# Mutating a nanobody against a bacterial transcriptional regulator

The surface this nanobody covers is one face of a bacterial transcriptional regulator: a helix bearing acidic and hydrophobic side chains, and a neighboring turn with exposed backbone.

Target sequence: MSHNNDSVRNKLIEITDKGLMLKAIALNVGIDVNDLSRFKGGMECLKQSDIEVLSEYLNAVVIPQWNSVTRELSPKREISFDLLRELD

Starting nanobody: QVQLVESGGGLVQAGASLRLSCAASGSALNGGVLREGWYRQAPGKQRELVAAIFVGTGAINYADSVKGRFTISRDRAKNMVYLQMNSLKPEDTAVYYCNFLYMEGGRRESSWGQGTQVTVSS

Folding the sequences together gives this model.
Amino acid sequence: MSHNNDSVRNKLIEITDKGLMLKAIALNVGIDVNDLSRFKGGMECLKQSDIEVLSEYLNAVVIPQWNSVTRELSPKREISFDLLRELD
Amino acid sequence: QVQLVESGGGLVQAGASLRLSCAASGSALNGGVLREGWYRQAPGKQRELVAAIFVGTGAINYADSVKGRFTISRDRAKNMVYLQMNSLKPEDTAVYYCNFLYMEGGRRESSWGQGTQVTVSS
Repeated sequence: MSHNNDSVRNKLIEITDKGLMLKAIALNVGIDVNDLSRFKGGMECLKQSDIEVLSEYLNAVVIPQWNSVTRELSPKREISFDLLRELD
Repeated sequence: QVQLVESGGGLVQAGASLRLSCAASGSALNGGVLREGWYRQAPGKQRELVAAIFVGTGAINYADSVKGRFTISRDRAKNMVYLQMNSLKPEDTAVYYCNFLYMEGGRRESSWGQGTQVTVSS
């Protein structure tokens, strides 16, 4: 099981818990919403190319801290997936 | 399908600026572009993300190494995507590729340009 897939899944859970709709995410990244839902739930059902684009999108999304909360913001990370994943 | 042509590369000194352009054409431009972006590949290294715009939300992902120095932008009327590169460093030396991710025929497809060389001398 890929460490990278788990990291992306955790980010997806975090973002949807903060109010982004899974269906909207799926539409914006071109992934079937049912597959994305199963992935969120723990199934390893996404292609590597799906994981790559999902990860890029989730890192690009700016979630406003409702700014009354003093928790550390999740660091934005560049996803250093090999571009081979998109080329091949 | 979408065809992409990059331009604007060249040889510059460290600290200089360059602006890359990507001209997009093809019937699939109206079929649902998802992401427009710039990637780069240095000699002996793997291709990496530089900057990408997800067109449905406007969300932008920058590589940490370019944040604050590079800006991606688009001109929808001209089907152009730009990368403004400021404060260039020798580490930015690479072939820069434009990439569009889009839906065509119910499938997610990707198109790459041929690349434009950027060389930054110290």

Residues are numbered sequentially along each chain, not by an antibody scheme. At the start, the binder's CDR2 lies against target V53, E56, Y57 and A60. Binder R35 and Y39 make polar contacts with target E56, while CDR3 reaches target V29, G30, S49, D50 and V53.

All structures and outcomes here are computed, and none is measured in the lab. Each trial is compared with the working design, the best one up to that point.

## 1. S110Q

Binder S110, in CDR3, has no steady contact with the target. Does the longer glutamine find one?

Result: The mutation is predicted to be neutral and is not kept. The pose shifts, but Q110 also lacks a lasting contact, which probably explains the indifference.

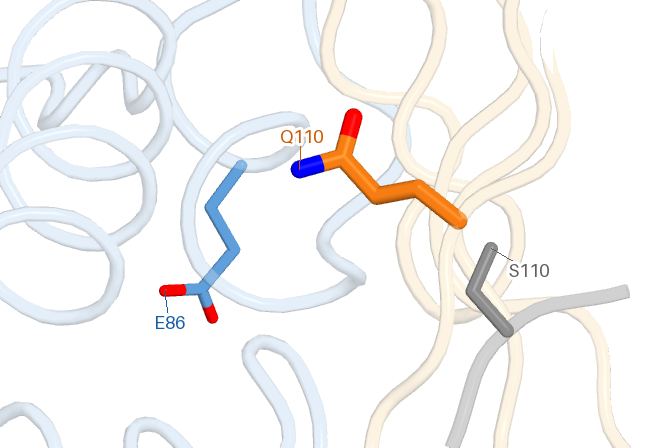
S110Q near target E86, with the old side chain gray, the new one orange and target residues blue. Each close-up shows one of several predicted models, with close polar atoms joined by dashes; the discussion ignores those that don't recur across predictions.

## 2. F54E

Binder F54, in CDR2, rests against target V53, E56 and Y57. What happens when its ring becomes a carboxylate?

Result: Binding is predicted to weaken sharply, and F54 stays. No reliable pose emerges. Glutamate likely gives up hydrophobic packing while bringing a negative charge close to target E56.

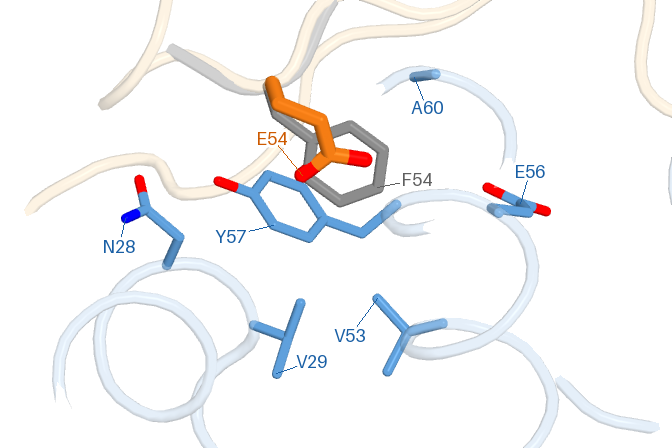
F54E laid onto the earlier pose, with target V53, E56 and Y57.

## 3. T57H

Binder T57, also in CDR2, leans on target Y57. How does histidine fare there?

Result: It scores below the working design and is dropped. In a shifted pose, H57 hydrogen-bonds to target Y57 and touches both it and L83. These added contacts do not explain the decline, though the ring may be awkward to accommodate.

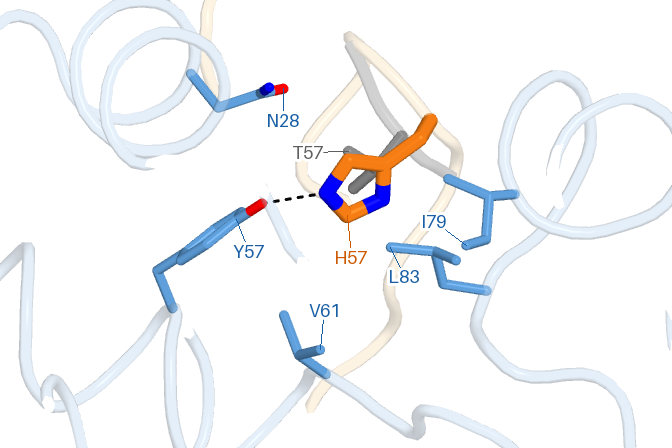
T57H with target Y57 and L83, the old binder laid onto the new pose.

## 4. F54M

Can methionine, hydrophobic but flexible, take over from binder F54 against target V53, E56 and Y57?

Result: The swap is computed to be highly unfavorable, so F54 remains. The binder cannot be placed with confidence. Hydrophobicity alone seems insufficient, and the patch may need a flat, rigid ring.

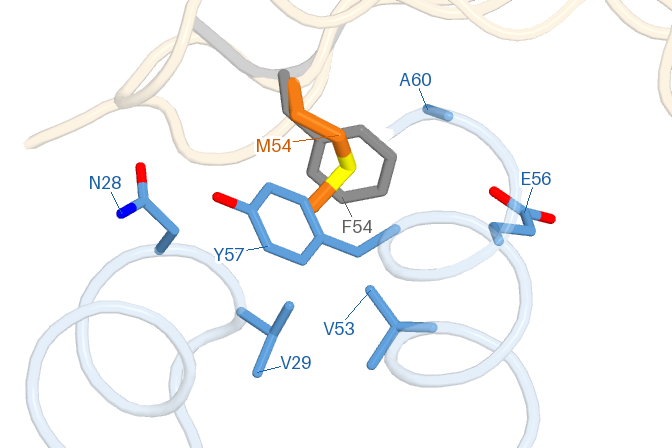
F54M laid onto the earlier pose, with target V53, E56 and Y57.

## 5. T57V

Valine keeps the branched shape of binder T57 but replaces its hydroxyl with a methyl. What does that do beside target Y57?

Result: T57V is expected to help and enters the working design. The pose shifts, and V57 only grazes target N28, Y57 and V61. Such light contacts explain little, but a small nonpolar group may sit here more easily than threonine or histidine.

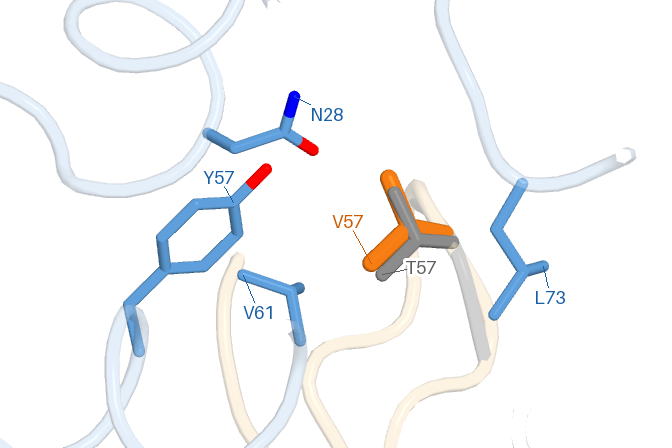
T57V with target N28, Y57 and V61, the old binder laid onto the new pose.

## 6. N61Y + R108Q

Binder N61, in CDR2, hydrogen-bonds to the backbone of target E56 and touches A60. Binder R108, in CDR3, hydrogen-bonds to target S49 and the backbone of V29 and G30, and forms a salt bridge with D50. What follows from changing both?

Result: The pair scores far below the working design and is discarded. With no dependable pose, and two sets of polar contacts altered at once, neither mutation can be singled out.

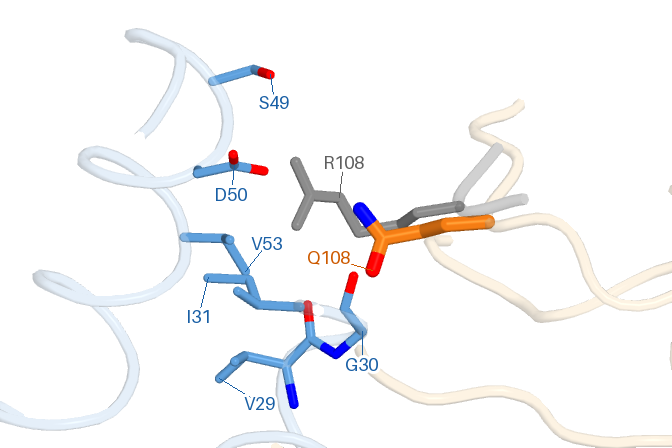
R108Q laid onto the earlier pose, with target V29, G30, S49 and D50.

## 7. G56D

Binder G56, in CDR2, just brushes target N28. Does an aspartate side chain make a difference?

Result: The prediction is essentially unchanged, and glycine stays. D56 lies against target N28 and hydrogen-bonds to it, but the cost of taking water away from a carboxylate may cancel that gain.

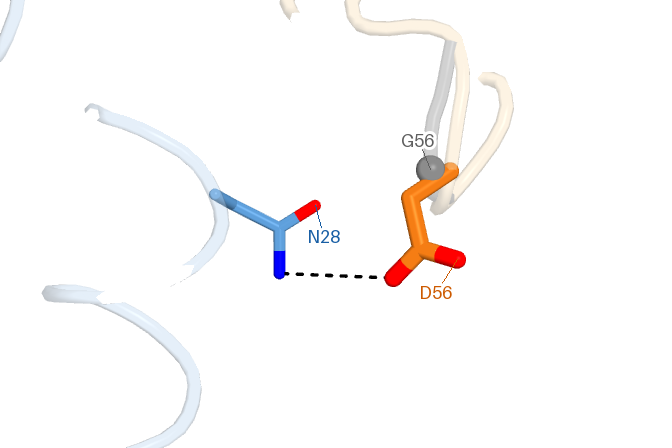
G56D with target N28, the old binder laid onto the new pose.

## 8. F54W

How does the larger tryptophan compare with binder F54 on target V53, E56 and Y57?

Result: F54W is predicted to strengthen binding and is carried forward with T57V. W54 meets the same three residues, and as the pose adjusts, binder R108 also reaches target V53. The broader ring probably covers the patch more fully, preserving the aromatic character that glutamate and methionine lack.

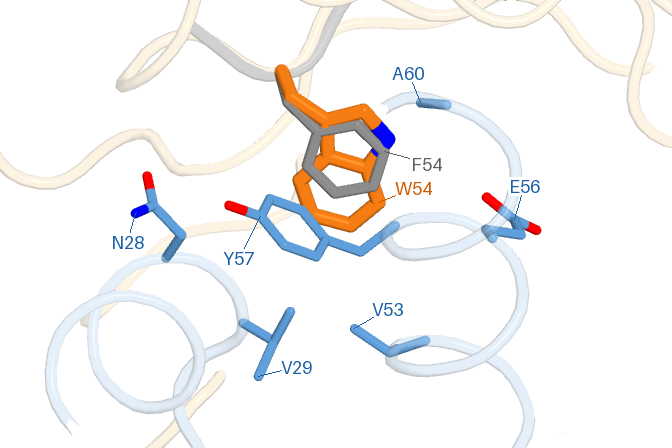
F54W with target V53, E56 and Y57, the old binder laid onto the new pose.

## 9. L34Y + A59M

Binder L34, in CDR1, sits against target N28 and V29, and binder A59, in CDR2, against target A60. What if both grow?

Result: Together they are expected to hurt badly, and neither is kept. Y34 adds a contact with target G30, M59 adds Y57 and V61, and binder W54 reaches target V29. However, binder N61 and R108 lose their hydrogen bonds to the backbone of target E56 and V29, respectively. The added bulk may push the binder out of register, though either mutation could be responsible.

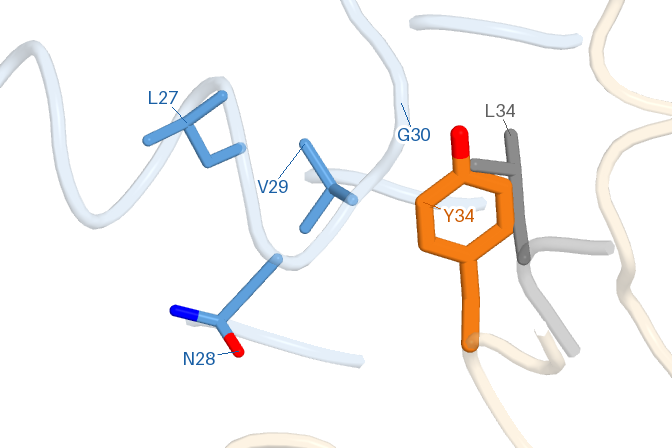
L34Y with target N28, V29 and G30.

## 10. R35K

Binder R35, in CDR1, forms a salt bridge with target E56. Is lysine equivalent?

Result: It scores level with the working design, which retains arginine. K35 keeps the salt bridge, although the pose moves and binder N61 loses its backbone bond to target E56. Either positive side chain appears to serve.

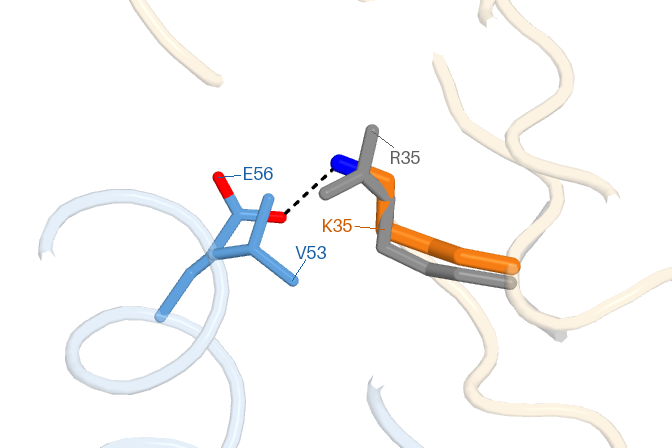
R35K with target V53 and E56.

## 11. G31D

Binder G31, in CDR1, makes no lasting target contact. Does a negative charge here matter?

Result: G31D is computed to make no real difference and is left out. The pose shifts, but D31 finds no steady partner, so the charge probably faces solvent.

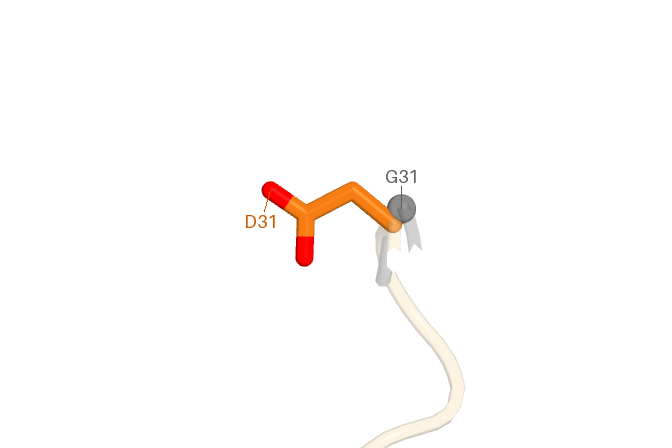
G31D, with no target residue close enough to be drawn.

## 12. A59I

Binder A59 touches target A60. What does the bulkier, branched isoleucine do?

Result: The effect is predicted to be neutral, and alanine stays. I59 contacts target A60 and V61, while in the shifted pose binder N61 loses its backbone bond to target E56. The position seems to have room for more bulk without rewarding it.

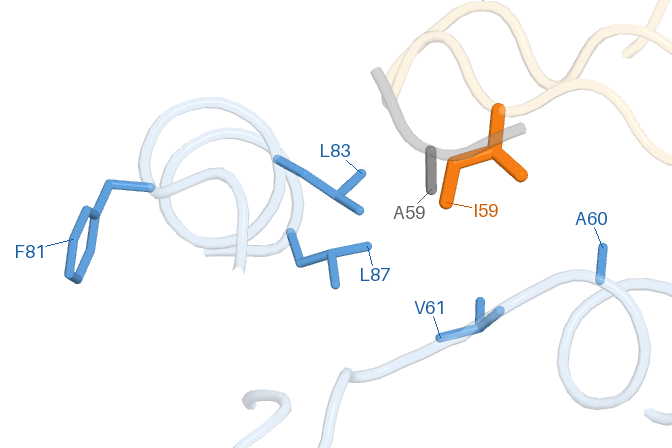
A59I with target A60 and V61.

## 13. L34Q

Can polar glutamine stand in for binder L34 against target N28 and V29?

Result: L34Q is predicted to be strongly deleterious and is rejected. Q34 hydrogen-bonds to the backbone of target L27 and still touches N28, but leaves V29, which binder W54 now contacts in a shifted pose. The new bond apparently cannot replace leucine's compact, nonpolar fit.

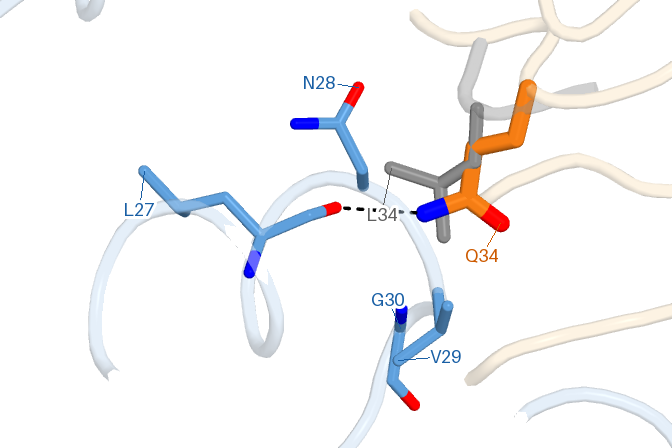
L34Q with target L27, N28 and V29.

## 14. R108Y

Binder R108 bonds to target V29, G30, S49 and D50 and lies against V53. How does tyrosine handle this site?

Result: It scores far below the working design, so R108 remains. Y108 hydrogen-bonds to target D50 and the V29 backbone and touches S49 and V53, but the G30 and S49 bonds and the salt bridge disappear. The binder moves, gaining backbone bonds from its G56 and V57 to target N28. Binder Y39 and N61 lose their bonds to target E56, and binder A59 leaves target A60. The rigid ring may fit only by dislodging the binder from the helix.

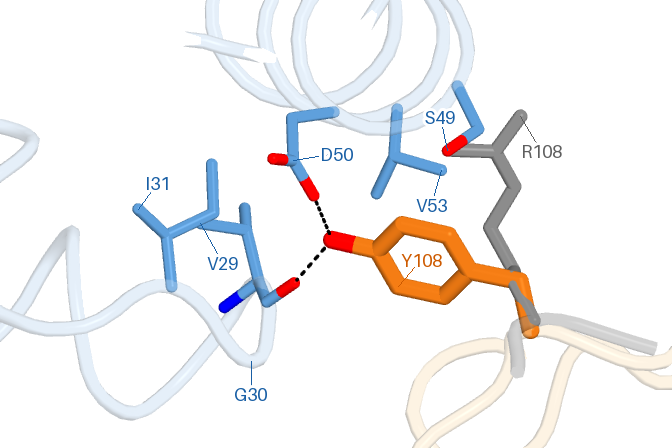
R108Y with target V29, G30, S49, D50 and V53, the old binder laid onto the new pose.

## 15. L34K + W54I

Binder L34 contacts target N28 and V29, and binder W54 covers target V53, E56 and Y57. What do lysine and isoleucine do in their places?

Result: Predicted binding weakens greatly, and both are set aside. No trustworthy pose is found. The effects cannot be separated, but losing leucine at 34 and losing the ring at 54 each echo earlier setbacks.

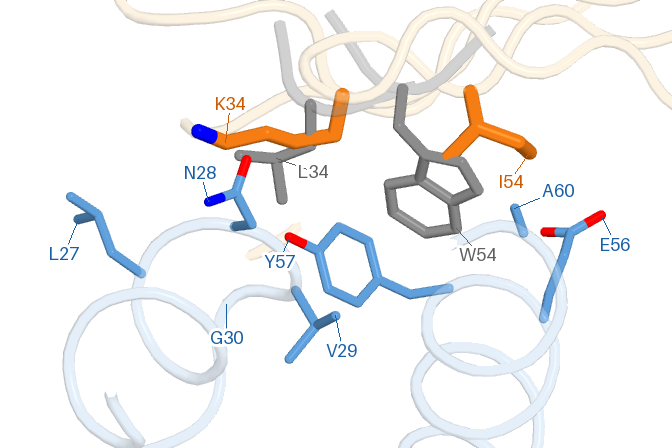
W54I + L34K with target N28, V29, E56 and Y57.

## 16. G56I + R108N

Binder G56 skims target N28, while binder R108 bonds to target V29, G30, S49 and D50. What happens when the first grows and the second shrinks?

Result: The combination is computed to be favorable, and both mutations join the working design. I56 packs against target L27 and N28. N108 gives up the salt bridge and the S49 bond, but hydrogen-bonds to target D50 and the backbone of V29 and G30. As the pose shifts, binder W54 reaches target V29, the backbone of binder V57 bonds to target N28, and binder N61 loses its bond to target E56. New packing alongside preserved hydrogen bonds plausibly accounts for the gain, but neither mutation is tested alone.

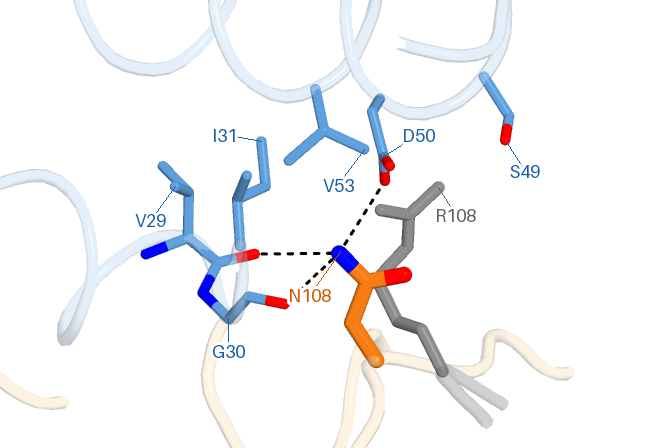
R108N with target V29, G30, S49 and D50.

## 17. R35P + G58Q

Binder R35 lies against target E56 and forms a salt bridge with it. Binder G58, in CDR2, is in faint contact with target E86. How do proline and glutamine fare?

Result: The pair is expected to hurt severely and is not adopted. The pose becomes uncertain. Proline removes the positive charge and constrains the backbone, while glutamine removes glycine's flexibility, so either could be the cause.

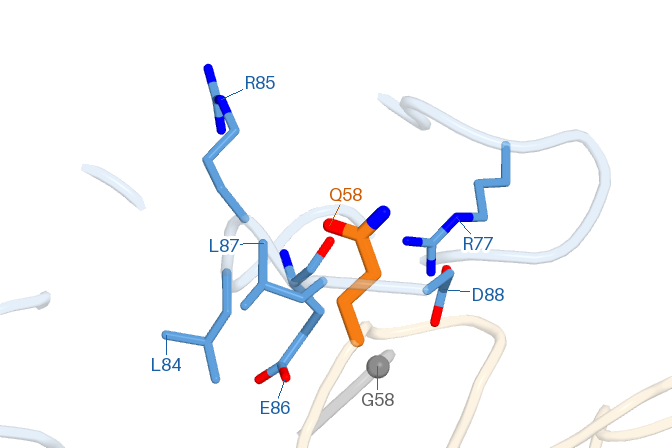
G58Q laid onto the earlier pose, with target R85, E86 and L87.

## What the predictions favor on this target

The best design carries F54W + G56I + T57V + R108N. It scores far above the starting nanobody, and its interface is predicted with confidence.

Final nanobody: QVQLVESGGGLVQAGASLRLSCAASGSALNGGVLREGWYRQAPGKQRELVAAIWVIVGAINYADSVKGRFTISRDRAKNMVYLQMNSLKPEDTAVYYCNFLYMEGGRNESSWGQGTQVTVSS

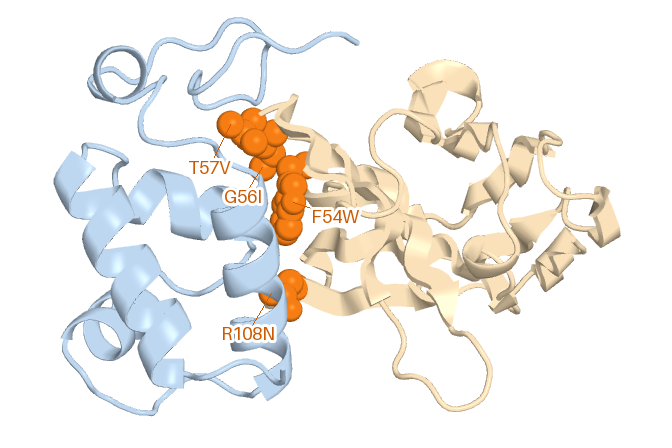
The final complex, with the target pale blue, the binder pale orange and side chains that differ from the start as orange spheres.

The predictions favor a large aromatic at binder position 54, with tryptophan the best of those tried, covering target V29, V53, E56 and Y57. Target E56 is met by a positive side chain at binder position 35, where arginine and lysine score alike, and by a hydrogen bond from binder Y39. Binder L49, A59, N61, L101 and M103 supply surrounding packing.

Along target L27 to G30, the favored arrangement is leucine at binder position 34, small nonpolar valine at 57, and isoleucine at 56 paired with asparagine at 108. Both arginine and asparagine at 108 bond to target D50 and the backbone of V29 and G30, so a positive charge there appears dispensable, at least alongside I56.

The predictions argue against non-aromatic residues at binder position 54, glutamine at 34, histidine at 57 and tyrosine at 108. The substitutions tried at 31 and 110, which make no steady target contact, offer nothing. An added contact is not enough on its own, since several variants gain one and score no higher.